# Minibinder substitutions against the UBX domain of plant UBX domain-containing protein 14

The target is the UBX domain of putative plant UBX domain-containing protein 14 from Arabidopsis thaliana.

Target sequence: DRSVVCSICVRFPDGRRKQRKFLKSEPIQLLWSFCYSHMEESEKKEFKLVQAIPGASKTLDYGAKATFDQSGIANSMISVT

Starting binder sequence: SPADSREIIRSVSRQYRAFDDYLPRLKRALRFDERIGSGGAAQRIRQLKADIAETLIQLDELKEMIAAAQ

Modelled complex:
């Protein structure tokens, strides 16, 4: 058996949480589009996506051309800040 | 698929353990700074409290992801 789907949980600035499944092979640009589409008008324009790691944080590069699998963010929580 | 669920649970559980192992280190550091109370400790205390709060949020979300994958 080979896993092809991953889960991403997104936390928005107002505390809302949305979980979405993506194919591991899909480009992470789909995460950016998903987040933008679910933001309130007052939250739009300037946001970052941040993955918390024990003792650190990782700010995702908007321009990165990686899949969910290649980026290492599969099955994680991502904050919109 | 069952393979997807297993991998999600395995991966998320590994992350949960990493944060769960980190949390007591933060709490010990906070107790130390609160007891010593020297010089620049106020800013370190604020940061440690923020880091603990964030870690608790991460643990909660990861637990919810495990439940959703089962």
């Amino acid at each position: 058996d080979r896993s092809v789907v991953c889960s991403i949980c997104v936390r928005f600035p107002d505390g809302r949480r949305k979980q979405r499944k993506f194919l591991k092979s899909e480009p992470i640009q789909l995460l950016w589009s998903f987040c933008y589409s679910h933001m309130e008008e007052s939250e739009k324009k300037e946001f970052k996506l941040v993955q918390a790691i024990p003792g650190a944080s990782k700010t995702l590069d908007y321009g990165a051309k990686a899949t969910f699998d290649q980026s290492g963010i599969a099955n994680s929580m991502i904050s919109v800040t | 698929s069952p393979a997807d669920s297993r991998e999600i649970i395995r991966s998320v559980s590994r992350q949960y353990r990493a944060f769960d192992d980190y949390l007591p280190r933060l709490k010990r550091a906070l107790r130390f700074d609160e007891r010593i109370g020297s010089g620049g400790a106020a800013q370190r205390i604020r940061q440690l409290k923020a880091d603990i709060a964030e870690t608790l949020i991460q643990l909660d979300e990861l637990k919810e992801m495990i439940a959703a994958a089962q």

All structures and binding outcomes described here are computed predictions, and none has been measured in an assay.

## Step 1: I57R

For the I57R variant, predicted affinity for the target falls sharply relative to the starting design. Ile57, on the binder's second helix, only grazes target Arg11, and with arginine there the binder has no reliable placement on the target. A likely reason is repulsion between the new positive charge and Arg11. Ile57 stays.

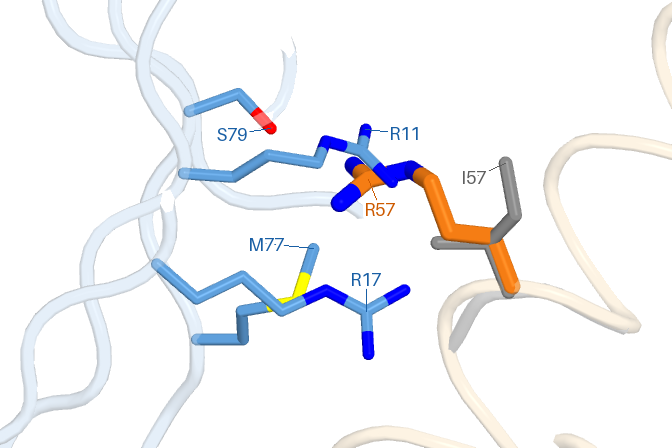
I57R laid onto the earlier design's pose, with the old side chain in gray, the new one in orange and target Arg11, Arg17, Met77 and Ser79 in blue. Here and below, any dashes link polar atoms that lie close in one sampled model; the description keeps to bonds found in a majority of the models.

## Step 2: A18M

With A18M, predicted binding holds steady. Ala18, on the binder's first helix, makes glancing contact with Pro54 in a target loop, and the longer methionine rests against that proline. The added nonpolar contact brings no clear benefit, so the substitution is not kept.

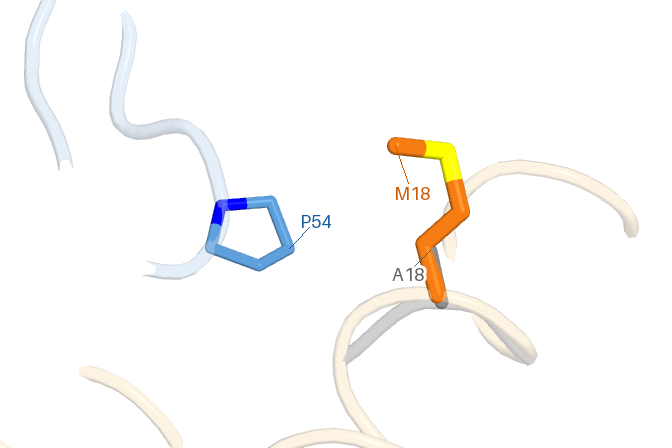
A18M beside target Pro54.

## Step 3: Q15K

If Q15K is engineered into this binder, the target is expected to find it a far looser partner. Gln15, on the binder's first helix, hydrogen bonds to the backbone of target Asn75, whereas the lysine variant has no well-defined binding mode. The neutral amide probably suits that backbone in a way that a longer, charged amine cannot. Gln15 is retained.

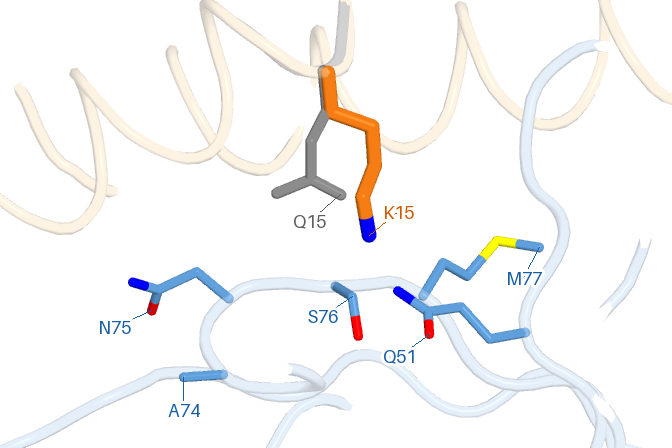
Q15K laid onto the earlier design's pose, with target Gln51, Ala74, Asn75, Ser76 and Met77.

## Step 4: F19S

With F19S in place, predicted binding falls steeply. Phe19, on the binder's first helix, covers a nonpolar patch formed by target Ala52, Ile53 and Pro54. With serine, the arrangement of the complex becomes uncertain, presumably because a small polar side chain leaves this patch uncovered. The substitution is dropped.

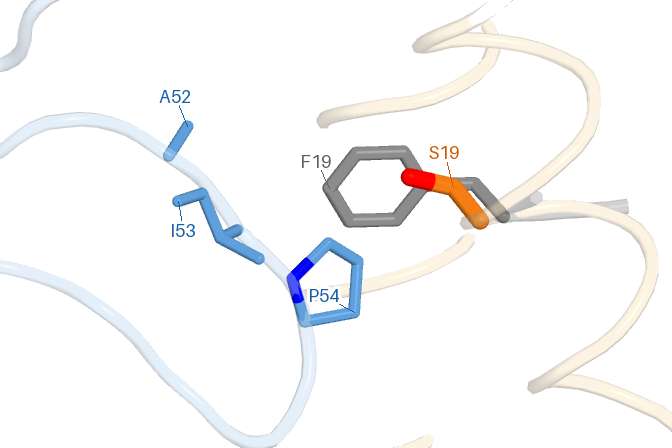
F19S with target Ala52, Ile53 and Pro54.

## Step 5: F19Y

The F19Y variant is likely to bind the target much less avidly than the best design so far. Tyrosine keeps the ring that lies against target Ala52, Ile53 and Pro54 and adds only a hydroxyl, yet no dependable complex emerges. Together with the serine result, this suggests a snug nonpolar site with little tolerance for a polar group. The binder keeps Phe19.

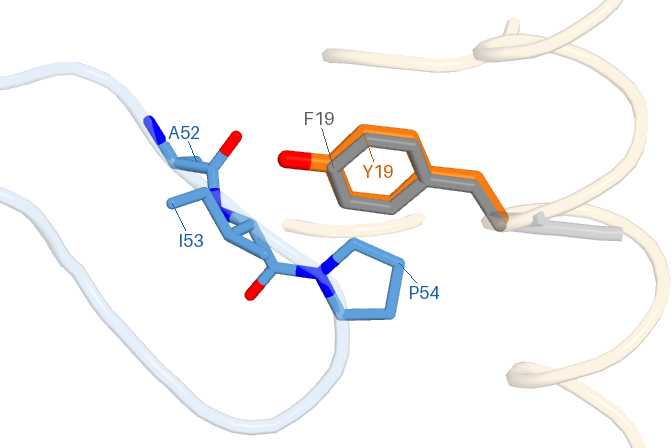
F19Y laid onto the earlier design's pose, beside target Ala52, Ile53 and Pro54.

## Step 6: D4L

The short version for D4L: much worse predicted binding. Asp4, near the start of the binder's first helix, hydrogen bonds to target Ser3 and to the backbone of Val4 and Val5, and also leans on Val5. Leucine's side chain cannot form hydrogen bonds, and it makes no lasting contact with the target.

The binder also shifts position. Its Glu7 gains a salt bridge to target Arg2 and its Ile8 meets target Ser7, but its Arg10 comes close to the like charge of Arg2. Binder Ala3, Glu7 and Val12 lose their packing against target Asp1, Ser3 and Asn75, respectively. Asp4 appears to hold this end of the helix in register, and it stays.

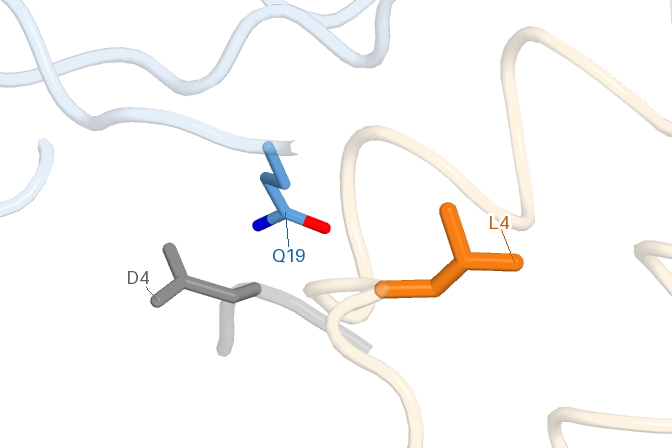
D4L with the old binder laid onto the new pose and target Gln19 drawn.

## Step 7: M65L

For the M65L variant, computed affinity drops far below that of the best design so far. Met65, on the binder's second helix, nestles among target Ser7, Cys9, Asn75 and Ser76, while the leucine variant cannot be placed with any certainty. Both residues are hydrophobic, so shape is the likely difference: a flexible, unbranched chain may fit where a branched one does not. Met65 is retained.

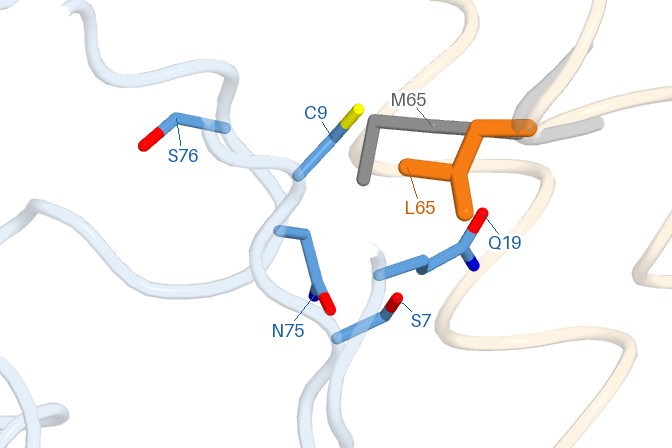
M65L laid onto the earlier design's pose, with target Ser7, Cys9, Gln19, Asn75 and Ser76.

## Step 8: E7I

With E7I, modelled binding weakens greatly. Glu7, on the binder's first helix, lies against target Ser3, and the isoleucine variant has no settled position on the target. That modest contact does not explain so large a loss, although the polar surroundings may favor an acidic side chain over a hydrophobic one. The substitution is not kept.

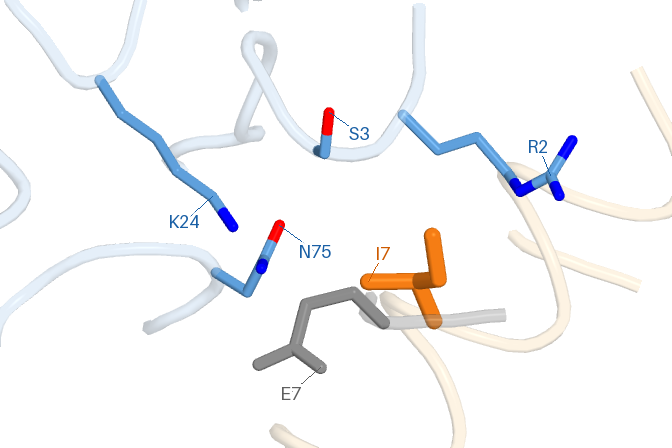
E7I with target Arg2, Ser3, Lys24 and Asn75.

## Step 9: E61R

Engineering E61R into this binder is predicted to make it a much looser partner for the target. Glu61, on the binder's second helix, sits against target Arg17 and Met77 and forms a salt bridge with Arg17. The arginine variant gives no trustworthy complex, plausibly because it brings a long, positively charged side chain up against another. The starting design remains the best design so far.

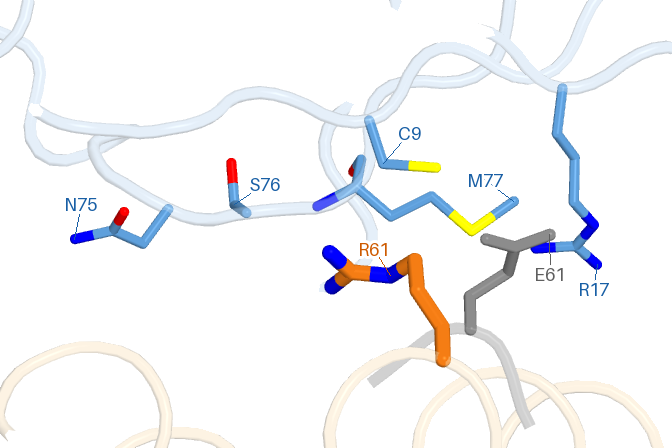
E61R with target Cys9, Arg17, Asn75, Ser76 and Met77.

## Step 10: V12E

With V12E in place, computed binding falls by a wide margin. Val12, on the binder's first helix, touches target Asn75, and with glutamate it is unclear how the binder sits. A larger, charged group may be costly to remove from water so close to this target loop. Val12 stays.

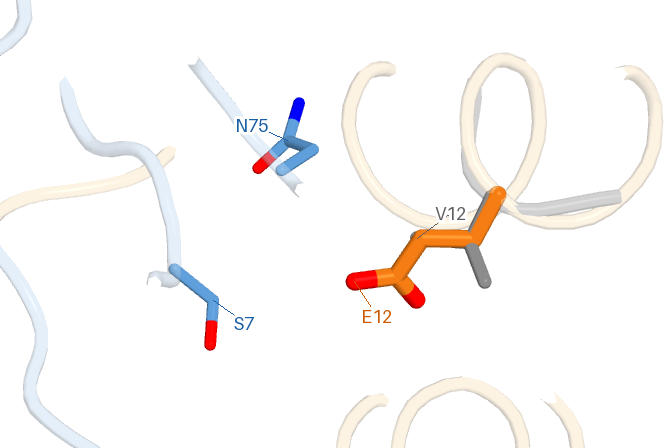
V12E laid onto the earlier design's pose, near target Ser7 and Asn75.

## Step 11: D20F

The D20F variant is predicted to bind the target more avidly than the best design so far. Position 20 is on the binder's first helix, and neither aspartate nor phenylalanine makes sustained contact with the target from there. Elsewhere, binder Glu61 gains packing against target Cys9. The effect may be indirect, and the contacts do not establish its cause. D20F is carried forward.

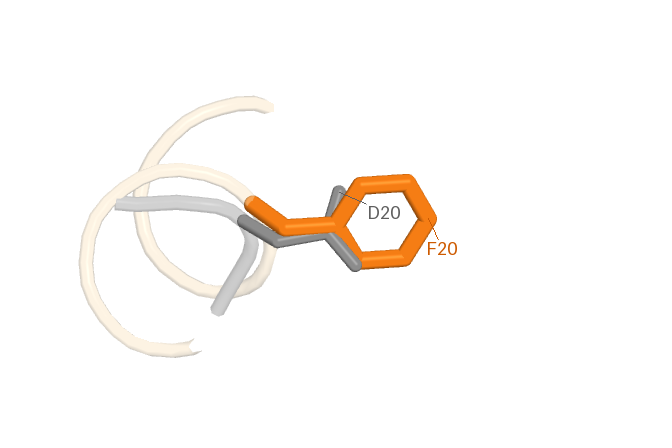
D20F, with no target residue close enough to be drawn.

## Step 12: D51E

The short version for D51E: likely no change in predicted binding. Asp51, on the binder's second helix, has no stable contact with the target, and the longer glutamate just brushes target Gly55. Binder Ile8 picks up target Ser7, while binder Glu61 gains a salt bridge to target Arg11 and loses its packing against Cys9. These changes bring no clear net gain, so the design keeps D20F alone.

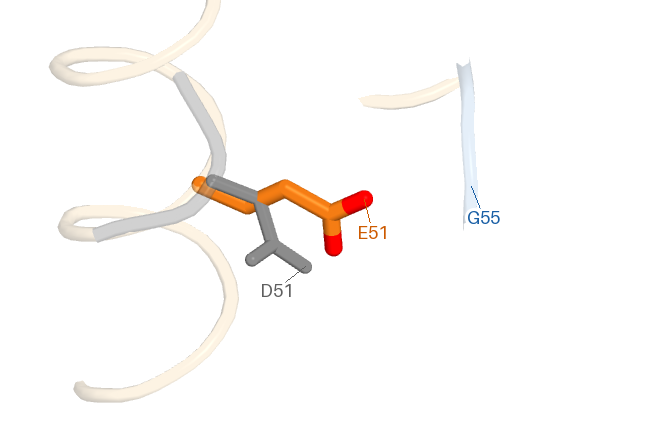
D51E beside target Gly55.

## Step 13: E7Y

For the E7Y variant, expected affinity falls sharply relative to the best design so far. Binder Glu7 rests on target Ser3, and tyrosine, like isoleucine before it, leaves the binding mode unresolved. An aliphatic and an aromatic replacement fare alike, which suggests that the position favors glutamate's charge or its slim, flexible shape. Glu7 is retained.

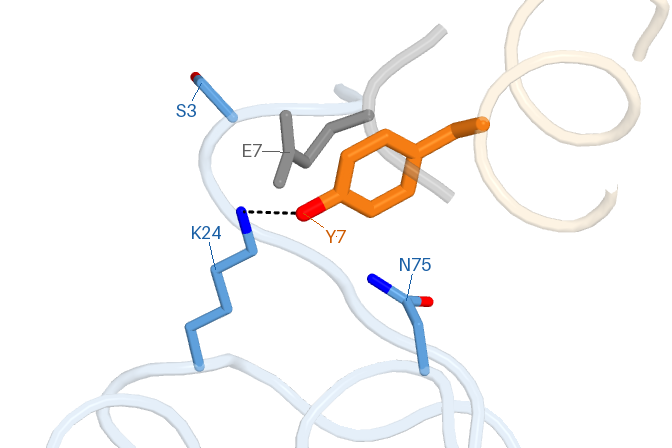
E7Y with target Ser3, Lys24 and Asn75.

## Step 14: F32Y

With F32Y, modelled binding is about the same. Neither ring engages the target from position 32 of the binder's first helix. The same added hydroxyl is very costly at position 19, and it is probably tolerated here because it lies outside the interface. The substitution is not carried forward.

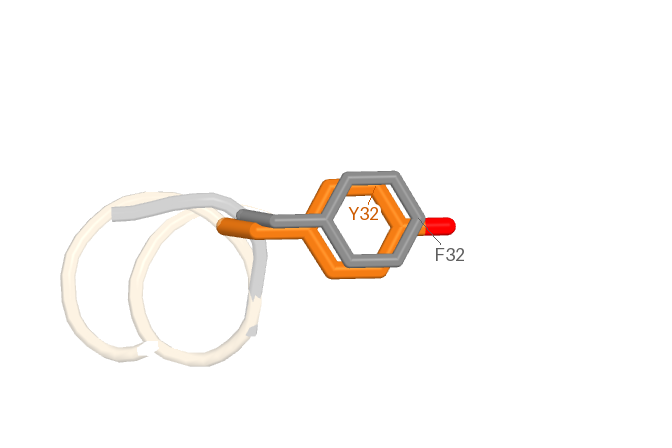
F32Y, with no target residue near enough to be shown.

## Step 15: E61I

If E61I is engineered into this binder, the target is expected to find it a tighter partner. Binder Glu61 lies against target Cys9, Arg17 and Met77, all on strands. Isoleucine keeps that packing and gives up the salt bridge to Arg17. Elsewhere, binder Phe19 and Leu62 gain contact with target Met77, and binder Ile8 with target Ser7. Binder Val12, Gln58 and Met65 lose contact with target Asn75, Ala52 and Ser76, respectively.

Cysteine, methionine and the hydrocarbon stem of arginine offer a largely nonpolar surface, which probably suits isoleucine better than a charged residue. Since the salt bridge is dispensable, the E61R result more likely reflects arginine's charge or bulk. E61I is carried forward alongside D20F.

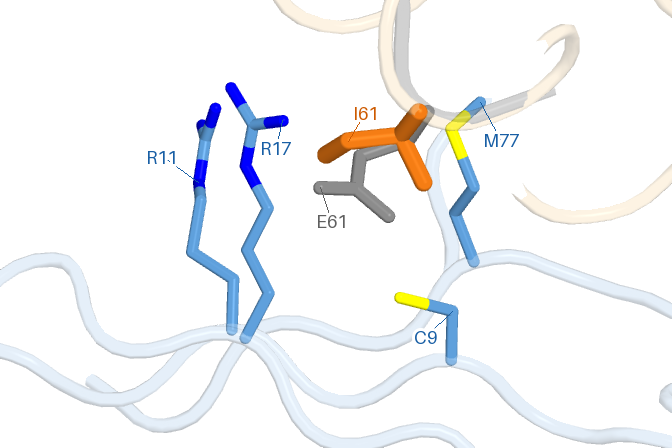
E61I with target Cys9, Arg11, Arg17 and Met77.

## Step 16: Y22F

With Y22F in place, predicted binding stays level. Tyr22, on the binder's first helix, lies over target Pro54 and Gly55, and phenylalanine does the same. The ring seems to supply the contact, with little help from the hydroxyl. The design keeps Tyr22.

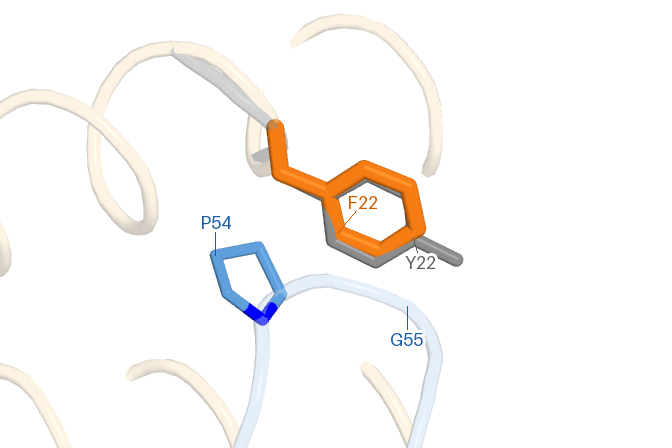
Y22F beside target Pro54 and Gly55.

## Step 17: L30K

The L30K variant is expected to bind the target about as well as the best design so far. Neither leucine nor lysine holds a contact with the target at this position on the binder's first helix, which may be why the added charge matters so little. Leu30 stays.

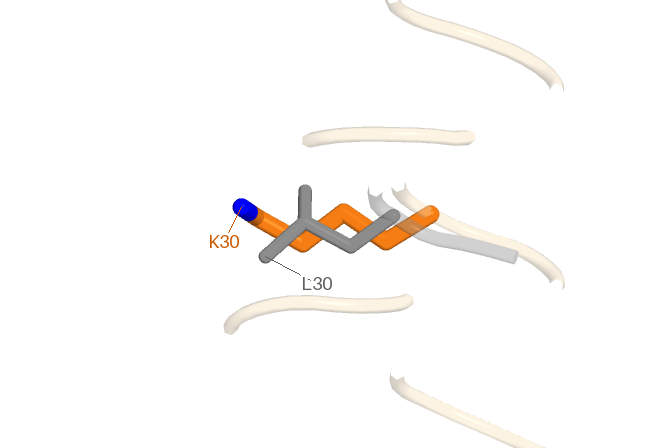
L30K, with no target residue within drawing range.

## Step 18: A3L

The short version for A3L: no change in binding is expected. Alanine and leucine both touch target Asp1 from the start of the binder's first helix. In the variant, binder Asp4 trades its hydrogen bond to target Ser3 for simple packing, and binder Ile8 reaches target Cys6. These changes may offset each other, and the substitution is not kept.

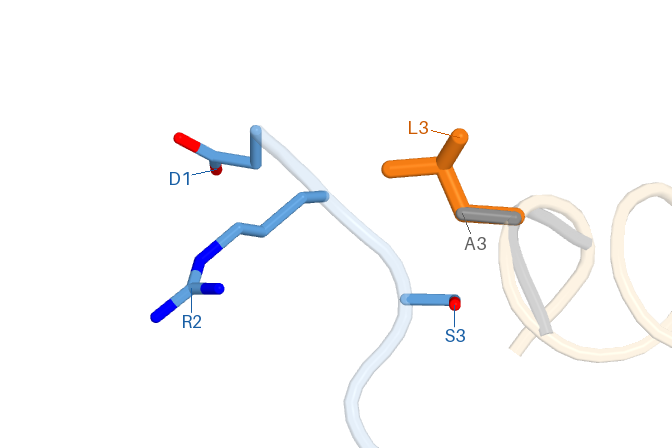
A3L with target Asp1, Arg2 and Ser3.

## The final design

The best design overall carries D20F and E61I. It is predicted to bind far better than the starting design, and its interface is modelled with confidence.

Final binder sequence: SPADSREIIRSVSRQYRAFFDYLPRLKRALRFDERIGSGGAAQRIRQLKADIAETLIQLDILKEMIAAAQ

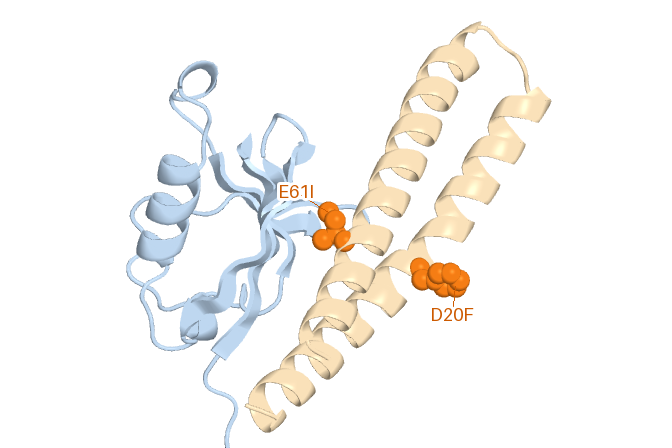
The whole final complex, with the target in pale blue, the binder in pale orange and the side chains changed by D20F and E61I as orange spheres.

## What this target wants from a binder

On the binder's first helix, the predictions favor specific polar groups followed by aromatic rings. Asp4 hydrogen bonds to the target's N-terminal segment, Glu7 sits beside target Ser3, and the amide of Gln15 meets the backbone of target Asn75. Phe19 covers target Ala52, Ile53, Pro54 and Met77 and is strongly preferred to serine or tyrosine, while position 22 accepts either tyrosine or phenylalanine. Phenylalanine is also favored at position 20, for reasons the contacts leave open.

On the second helix, the predictions favor nonpolar packing against the target's strands, with isoleucine at 61 and methionine at 65. In the final model, acidic residues accompany this packing: binder Glu54 pairs with target Arg11, and binder Asp60 and Glu64 with target Arg17, although no step tests these acids directly.

The predictions disfavor arginine at binder positions 57 and 61 near the target's arginines, lysine at 15, glutamate at 12, leucine at 4 or 65, and isoleucine or tyrosine at 7. The larger side chains tried at 3, 18 and 51, and the substitutions outside the interface at 30 and 32, leave predicted binding about where it is.